Recognition of a helical surface on an alphaproteobacterial nucleotidyltransferase

A binder for this nucleotidyltransferase from Alphaproteobacteria had to cover a largely helical surface on which aromatic rings and glycines lay close to charged side chains. The chemical problem was to shield the nonpolar groups from water without stranding the polar ones. All structures and outcomes described here were computed, and none was tested by experiment.

The target sequence was: MSAKLDLSPLKNSLARLREALEFCNSDRAKGDPRFARFLQGGAIQAFEYSYGLSIKFLQRYLQQHEADPGEVDRLSFNDLVRRGYETGLLAAELVVWKQFRHNRNLSSHAYDENKAREVYKGIPAFLTQAELFYAEVEKRQNAEKES

The starting design, a 94-residue minibinder, was: SESIAERIVRVARNPKLTNKELFAEAKKIAELYRKSGKNLFDDFEELAAKHPGHPRLMKFLFMIFFIYYGGAPLAELFAFDDDDDDDDDDDDDD

Folding the sequences together gives this model.
């Protein structure tokens, strides 16, 4: 019997990322540019963490459910995401996830205001797809318990 | 008499401190800003300008910021070790 993945870290990080976006859109943020700038920086940091967990859990889930876990370890990012889409774990295609990876790479240099703004603008789309991924894994793991 | 800004730099530069210990220091510093009435943004903007590309300092500033403004649950996200490696490997066809 395969051990179920504990997705609590991903669930919690996505909830915190959603909270950060809500703070960024608050009346206080609209009225205080310095507050908003730091809040945006914090949201970008939360995105970095949530992105990493999403990819990590995608890989771990596929490793548990593929005939050859060692093959999954050798998959490139592109092939990992393609496999996630082919199996229905991911709702969006590779081109979307490549943009999320691009934004994750940009976030390491987000002291540039233009780069930070670009990363920030992509967070809502990422959050949507990461939440769909989380829900799909939970749905499958709950169905496995029922079997 | 160490200023609040000087303390921030000293703590952020101490490689022996874990993220959990950084979080504990961030709580103390947020309290110092509340008691002093100093504008934390004045210090934070100056520190960011003086120390460009210092990720540990920026993480610490975000911890203090979120704790100060009542976002302690968000600040806790920064207290865990970041095990996410940068993925610069791009092996798909162009």
């Amino acid at each position: 019997m395969s051990a179920k993945l504990d997705l609590s870290p991903l669930k919690n990080s996505l909830a915190r990322l959603r909270e950060a976006l809500e703070f960024c859109n608050s009346d206080r943020a609209k009225g205080d540019p310095r507050f908003a700038r730091f809040l945006q920086g914090g949201a970008i940091q939360a995105f970095e963490y949530s992105y990493g967990l999403s990819i990590k859990f995608l890989q771990r889930y596929l490793q548990q459910h593929e005939a050859d876990p060692g093959e999954v370890d050798r998959l490139s990012f592109n092939d990992l995401v393609r496999r996630g889409y082919e199996t229905g774990l991911l709702a969006a295609e590779l081109v979307v996830w490549k943009q999320f990876r691009h934004n994750r790479n940009l976030s390491s240099h987000a002291y540039d205001e233009n780069k930070a703004r670009e990363v920030y603008k992509g967070i809502p789309a990422f959050l949507t797809q990461a939440e769909l991924f989380y829900a799909e894994v939970e749905k499958r793991q709950n169905a496995e318990k029922e079997s | 008499s160490e200023s609040i800004a000087e303390r921030i730099v000293r703590v952020a530069r101490n490689p022996k401190l874990t993220n959990k210990e950084l979080f504990a220091e961030a709580k103390k510093i947020a309290e110092l800003y509340r008691k002093s009435g100093k504008n934390l943004f004045d210090d934070f903007e100056e520190l960011a300008a003086k120390h460009p590309g210092h990720p540990r300092l920026m993480k610490f500033l975000f911890m203090i910021f979120f704790i100060y403004y009542g976002g302690a649950p968000l600040a806790e996200l920064f207290a865990f070790d970041d095990d996410d490696d940068d993925d610069d490997d791009d092996d798909d066809d162009d």

In the starting model, the binder's third and fourth helices covered target F35, F38 and L39, its fifth reached target R16 and Y49, and an aspartate-rich tail ran past target K56 and R104. Each variant was compared with the parent sequence, meaning the best design up to that point. Substitutions always refer to the binder.

The substitution D85S replaced a tail aspartate that had no steady contact with the target. The variant was predicted to bind just like the parent sequence and was not kept. The serine found no partner either, suggesting that this charge contributed little.

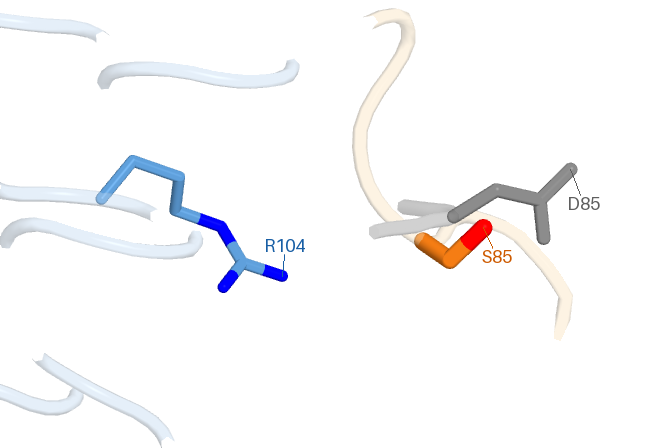
D85S near target R104, with the old side chain in gray, the new one in orange and target residues in blue. Throughout, dashed lines are the polar contacts of just the one model drawn; a bond that most other predictions lack is treated as absent in the text.

In F65Y+F66V+L77F, binder F65 had rested on target F35, F38 and L39, binder F66 on target L39 and G42, and binder L77 on target S13 and Y49. Modelled binding was likely looser, and the variant was dropped. It could not be placed on the target with confidence. Adding a hydroxyl, removing a ring and enlarging a leucine could each have disturbed close packing.

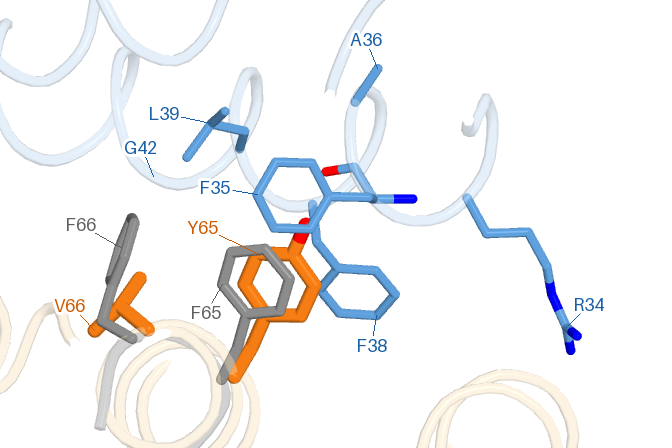
F65Y and F66V, laid onto the earlier pose, near target F35, F38, L39 and G42.

D81M changed a loop aspartate with no lasting target contact. Predicted binding improved, and the variant became the parent sequence. The methionine lay against target Y49, while binder D83 and D84 lost their salt bridges to target K56 and R104. A flexible nonpolar chain on an aromatic ring was apparently worth more than those exposed ion pairs.

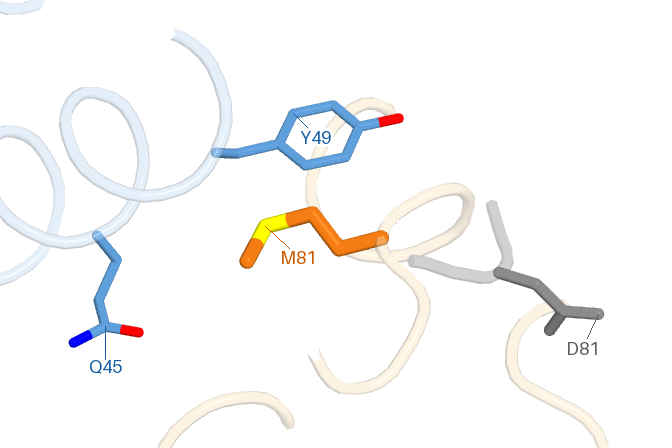
D81M beside target Q45 and Y49, with the old binder laid onto the new pose.

N39L+E45P+P73E altered an asparagine that grazed target R34, a glutamate paired with target R34 and R37, and a proline resting on target R16. The prediction was a regression from the parent sequence, which stayed in place. The pose shifted: binder L39 had no steady partner, P45 touched target R34 without a salt bridge, and E73 hydrogen-bonded to target N12. Binder F41 and D42 also lost their hold on target R34. Proline lacks an amide hydrogen and may have distorted the third helix, though its effect was not isolated.

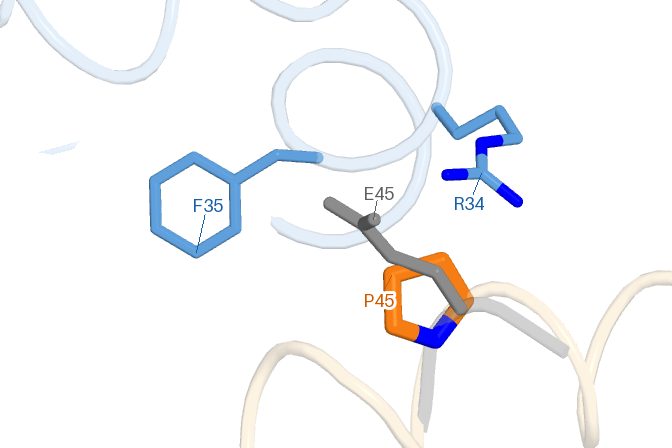
E45P beside target R34 and F35, with the old binder laid onto the new pose.

F44V+P55R replaced a phenylalanine lying on target F38 and a proline with no steady contact. This variant was predicted to bind far more tightly and was adopted. The valine still met target F38, and the arginine formed a salt bridge with target E48 despite the nearby positive charge of target R104. Binder M58, L77 and F80 gained packing on target F38, A46 and Y49, respectively. The ion pair, a closer fit allowed by the smaller side chain, or both could have accounted for the gain.

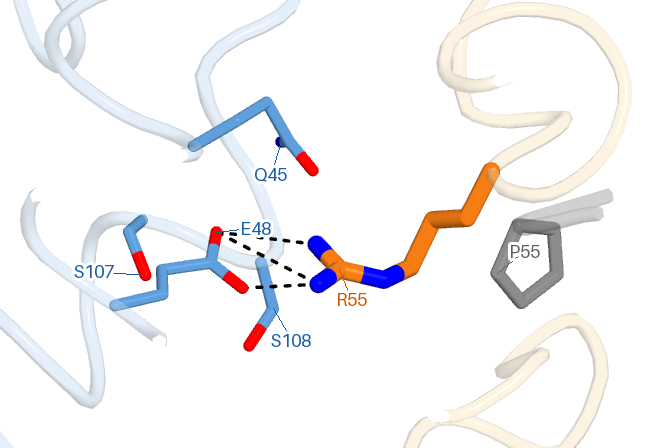
P55R with target Q45, E48, S107 and S108.

G70M+D93Q involved a loop glycine that just reached target F23 and a tail aspartate without a steady partner. The model rated the variant as likely looser, and it was set aside. The methionine packed against target F23 and L39, the glutamine remained free, and binder L77 lost contact with target R16. The added packing did not explain the result; the loop may have needed the backbone freedom of glycine.

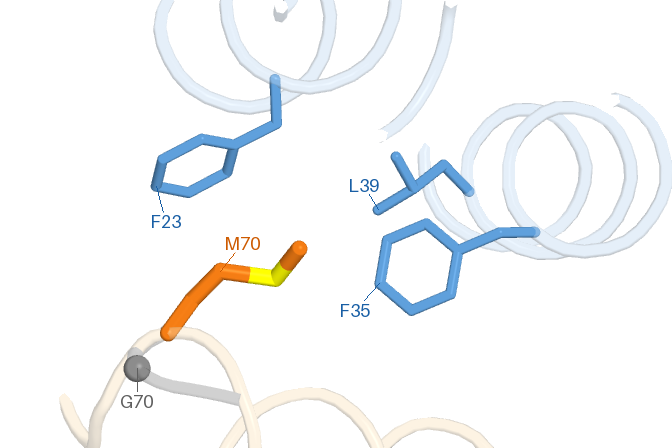
G70M with target F23, F35 and L39.

A48S changed a third-helix alanine at the fringe of target F38. Predicted binding held steady, and the alanine was retained. Serine touched the ring just as lightly, so there was probably room for a hydroxyl but nothing for it to gain.

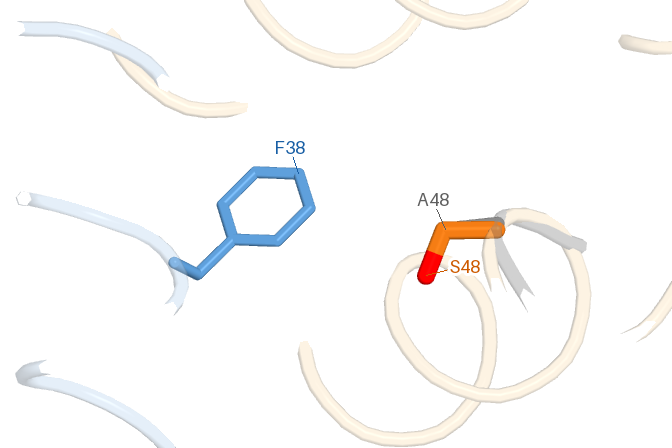
A48S beside target F38.

In F65Y+L74V+F80L, binder F65 had covered target F35, F38 and L39, binder L74 target R16 and A20, and binder F80 target Y49. The computed result was a large regression, and the variant was discarded. Y65 and L80 kept their predecessors' partners, but the shorter V74 only skimmed target R16, E19 and A20. Binder L61 replaced M58 against target F38. Lost reach at position 74 was a plausible cause, as was a hydroxyl among nonpolar groups: both variants containing F65Y fared worse, although neither tested it alone.

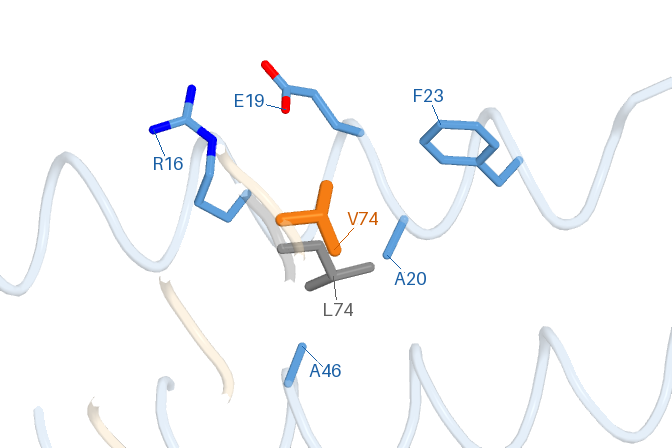
L74V with target R16, E19, A20, F23 and A46.

F78L+D87L+D88F replaced a ring lying over target G42 and Q45, along with two tail aspartates lacking steady contacts. The variant was predicted to bind far more loosely and was not pursued. Binder L78 reached only target Q45, L87 brushed target K56, and F88 settled on target I55, F77 and L80. Binder L77 and F80 meanwhile lost target A46 and Y49. Glycine leaves a flat opening that suits a ring, and new tail packing probably could not offset the weakened fit of the fifth helix.

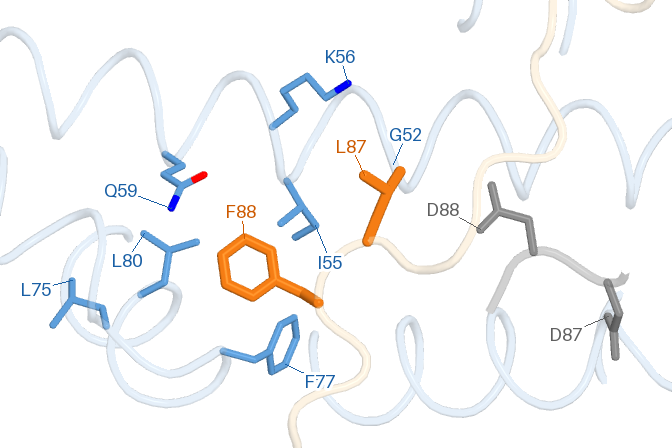
D88F and D87L near target I55, K56, F77 and L80, with the old binder laid onto the new pose.

D92F changed a tail aspartate in marginal contact with target F77 and R101. Modelled binding was likely on par with the parent sequence, which was retained. The new ring packed on target S76 and F77, but ordering a flexible tail may have cost as much as the contact supplied.

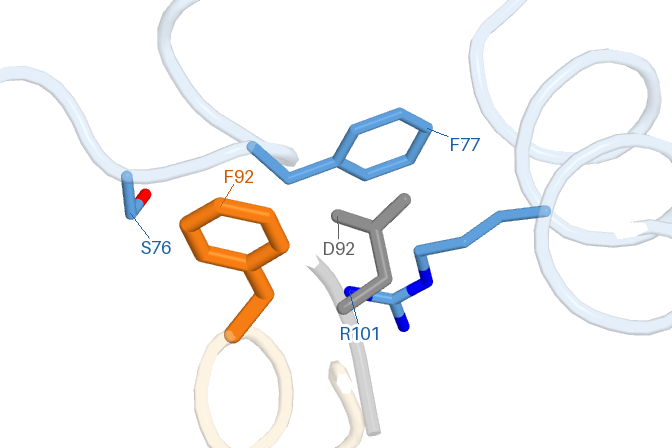
D92F near target S76, F77 and R101, with the old binder laid onto the new pose.

Y69E+F78Y+F80N exchanged aromatic residues that had touched target F35, target G42 and Q45, and target Y49, respectively. Predicted binding improved, and all three substitutions were carried forward. Binder E69 formed a salt bridge with target R28, Y78 kept its packing and hydrogen-bonded to the backbone of target G42, and N80 stayed against target Y49. Binder F66 lost contact with that glycine. The gain plausibly came from polar groups finding complementary partners, though no single substitution could be credited.

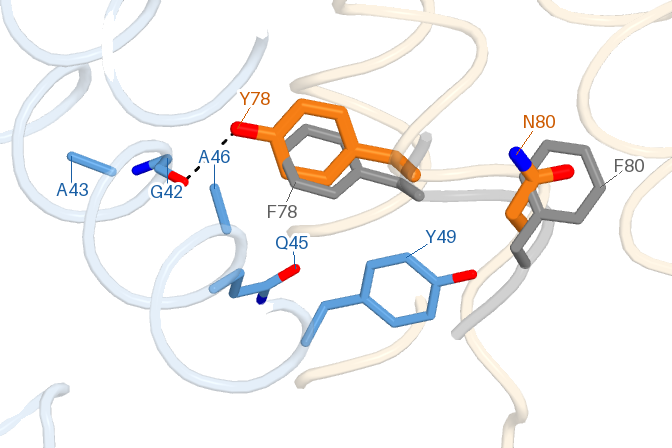
F78Y and F80N with target G42, A43, Q45, A46 and Y49.

E45L+G53K replaced a glutamate that by then only packed against target R34 and a loop glycine that grazed target Y111. The prediction was an improvement, making this the parent sequence. Binder L45 touched both target R34 and F38, K53 lay on target Y111, and A48 now packed on target F38. Leucine, unlike the earlier proline, favors a helix, and the methylene chain of lysine can cover an aromatic ring; either may have helped.

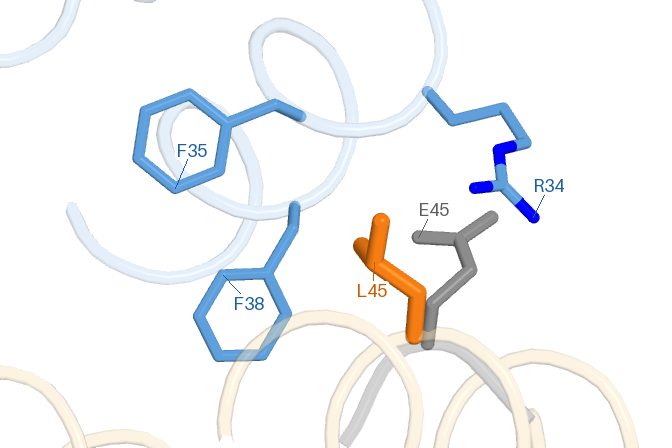
E45L with target R34, F35 and F38.

F41L+A49E+G71A altered a phenylalanine then resting on target R28, and an alanine and a glycine with no steady contacts. The variant was predicted to bind more tightly and was adopted. Binder L41 packed on target F35, E49 formed a salt bridge with target R34, and A71 met target F23. Together they appeared to extend the nonpolar cover while giving the arginine an acidic partner at its edge.

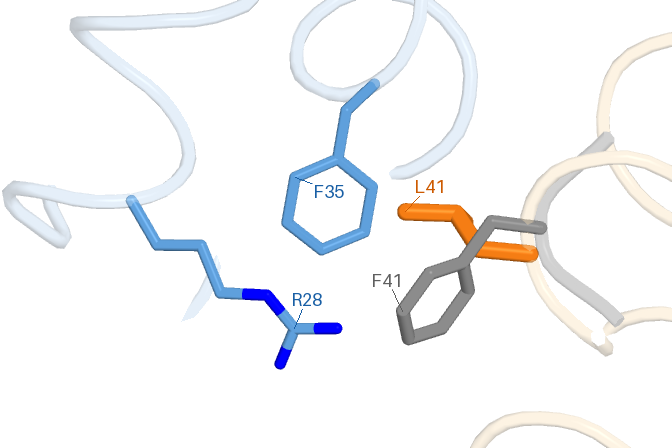
F41L with target R28 and F35.

In P73E+D86Y+D90L, binder P73 had rested on target R16, D86 had formed a salt bridge with target R104, and D90 had brushed target N105. Computed binding was likely on par with the parent sequence, so nothing was kept. Binder E73 paired with target R16, while Y86 touched target R104 without the ion pair. Binder L90 packed on target F77 and made a backbone hydrogen bond to target R101. Gains and losses may have cancelled, or these peripheral contacts may have mattered little.

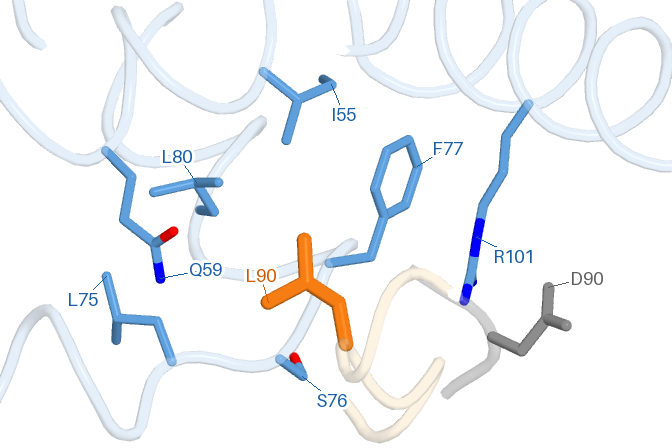
D90L near target S76, F77 and R101, with the old binder laid onto the new pose.

D90N+D92L changed a tail aspartate that grazed target N105 and another that now had no steady partner. Predicted binding held steady, and the parent sequence stood. Neither replacement engaged the target, consistent with a mobile, solvated tail.

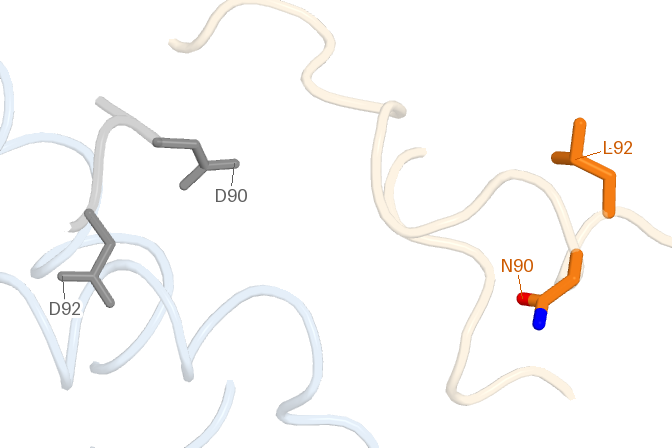
D90N and D92L, with the old binder laid onto the new pose and no target residue close enough to draw.

D85P replaced an aspartate in glancing contact with target K56. The model indicated no change from the parent sequence, and the substitution was left out. Proline only skimmed target E48 and R104. As with serine earlier, the position seemed indifferent to its side chain.

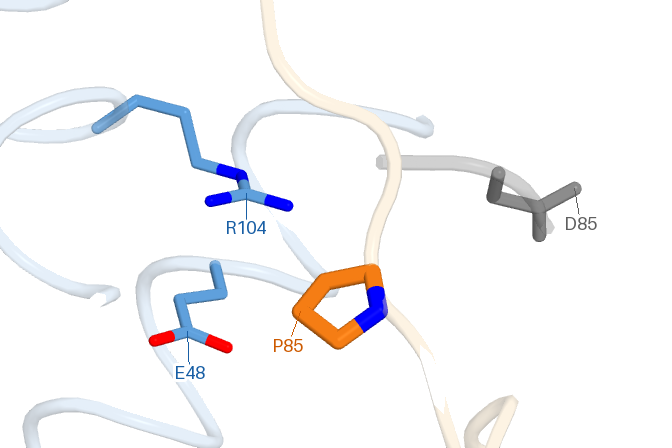
D85P near target E48 and R104, with the old binder laid onto the new pose.

L17F+D88S changed a loop leucine and a tail aspartate, neither in steady contact with the target. The variant was predicted to bind just like the parent sequence and was not adopted. Both replacements also stayed out of the interface, which probably explained their lack of effect.

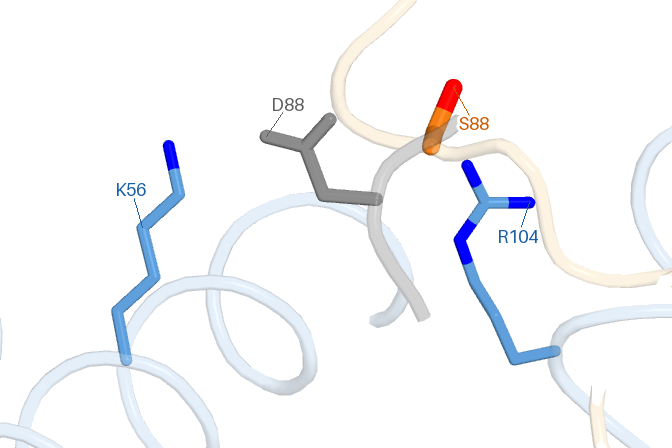
D88S near target K56 and R104.

L41I+L74M replaced one leucine on target F35 and another spanning target R16, E19, A20 and F23. Modelled binding was likely on par with the parent sequence, which again remained. Isoleucine preserved the contact, and methionine kept all but target F23, although binder F66 and E69 lost packing on target L39 and F23, respectively. Aliphatic chains of similar size appeared to be tolerated.

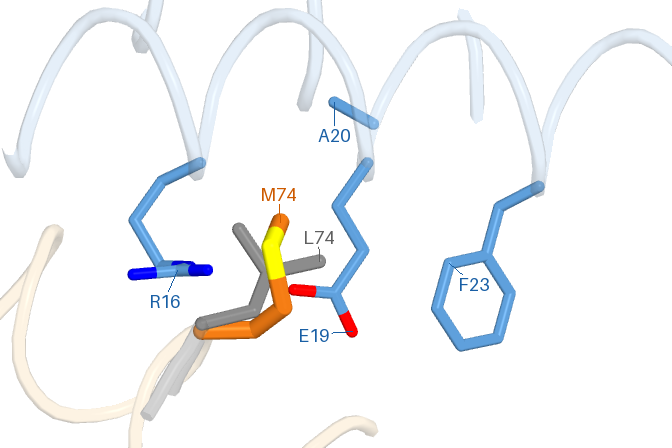
L74M with target R16, E19, A20 and F23.

The best design overall combined D81M, F44V+P55R, Y69E+F78Y+F80N, E45L+G53K and F41L+A49E+G71A. It was predicted to bind far better than the starting design, with a confidently modelled interface.

Its sequence was: SESIAERIVRVARNPKLTNKELFAEAKKIAELYRKSGKNLLDDVLELAEKHPKHRRLMKFLFMIFFIYEGAAPLAELYANMDDDDDDDDDDDDD

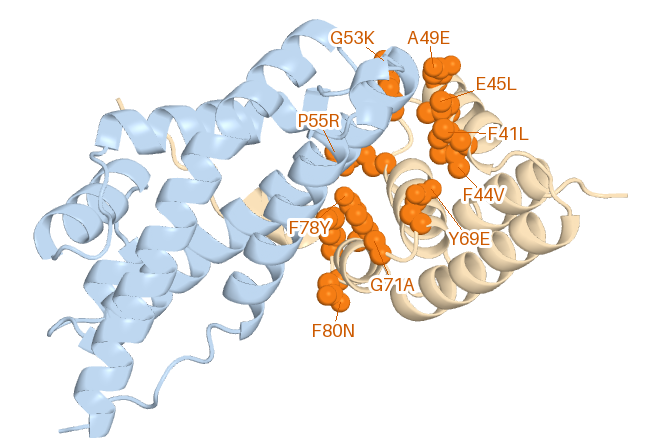
The final complex, with the target in pale blue, the binder in pale orange and side chains that differ from the start as orange spheres.

The predictions favored a continuous nonpolar cover over target F23, F35, F38 and L39, supplied by binder F62, F65 and F66 and surrounded by aliphatic side chains at positions 41, 44, 45, 48, 58, 61 and 71. On the fifth helix and its adjoining loop, they favored leucine or methionine at 74, leucine at 77, a tyrosine at 78 able to reach the backbone of target G42, and methionine at 81 against target Y49. Charges were best placed around this core, with binder E49, R55 and E69 facing target R34, E48 and R28, while binder K53 covered target Y111.

The changes to avoid, all inferred from combined substitutions, were proline within the third helix, a hydroxyl at 65, smaller side chains at 66, 74 or 78, and bulk at 70. Binder D86 and D93 kept polar contacts with the target, but no variant confined to the tail beyond position 81 improved predicted binding.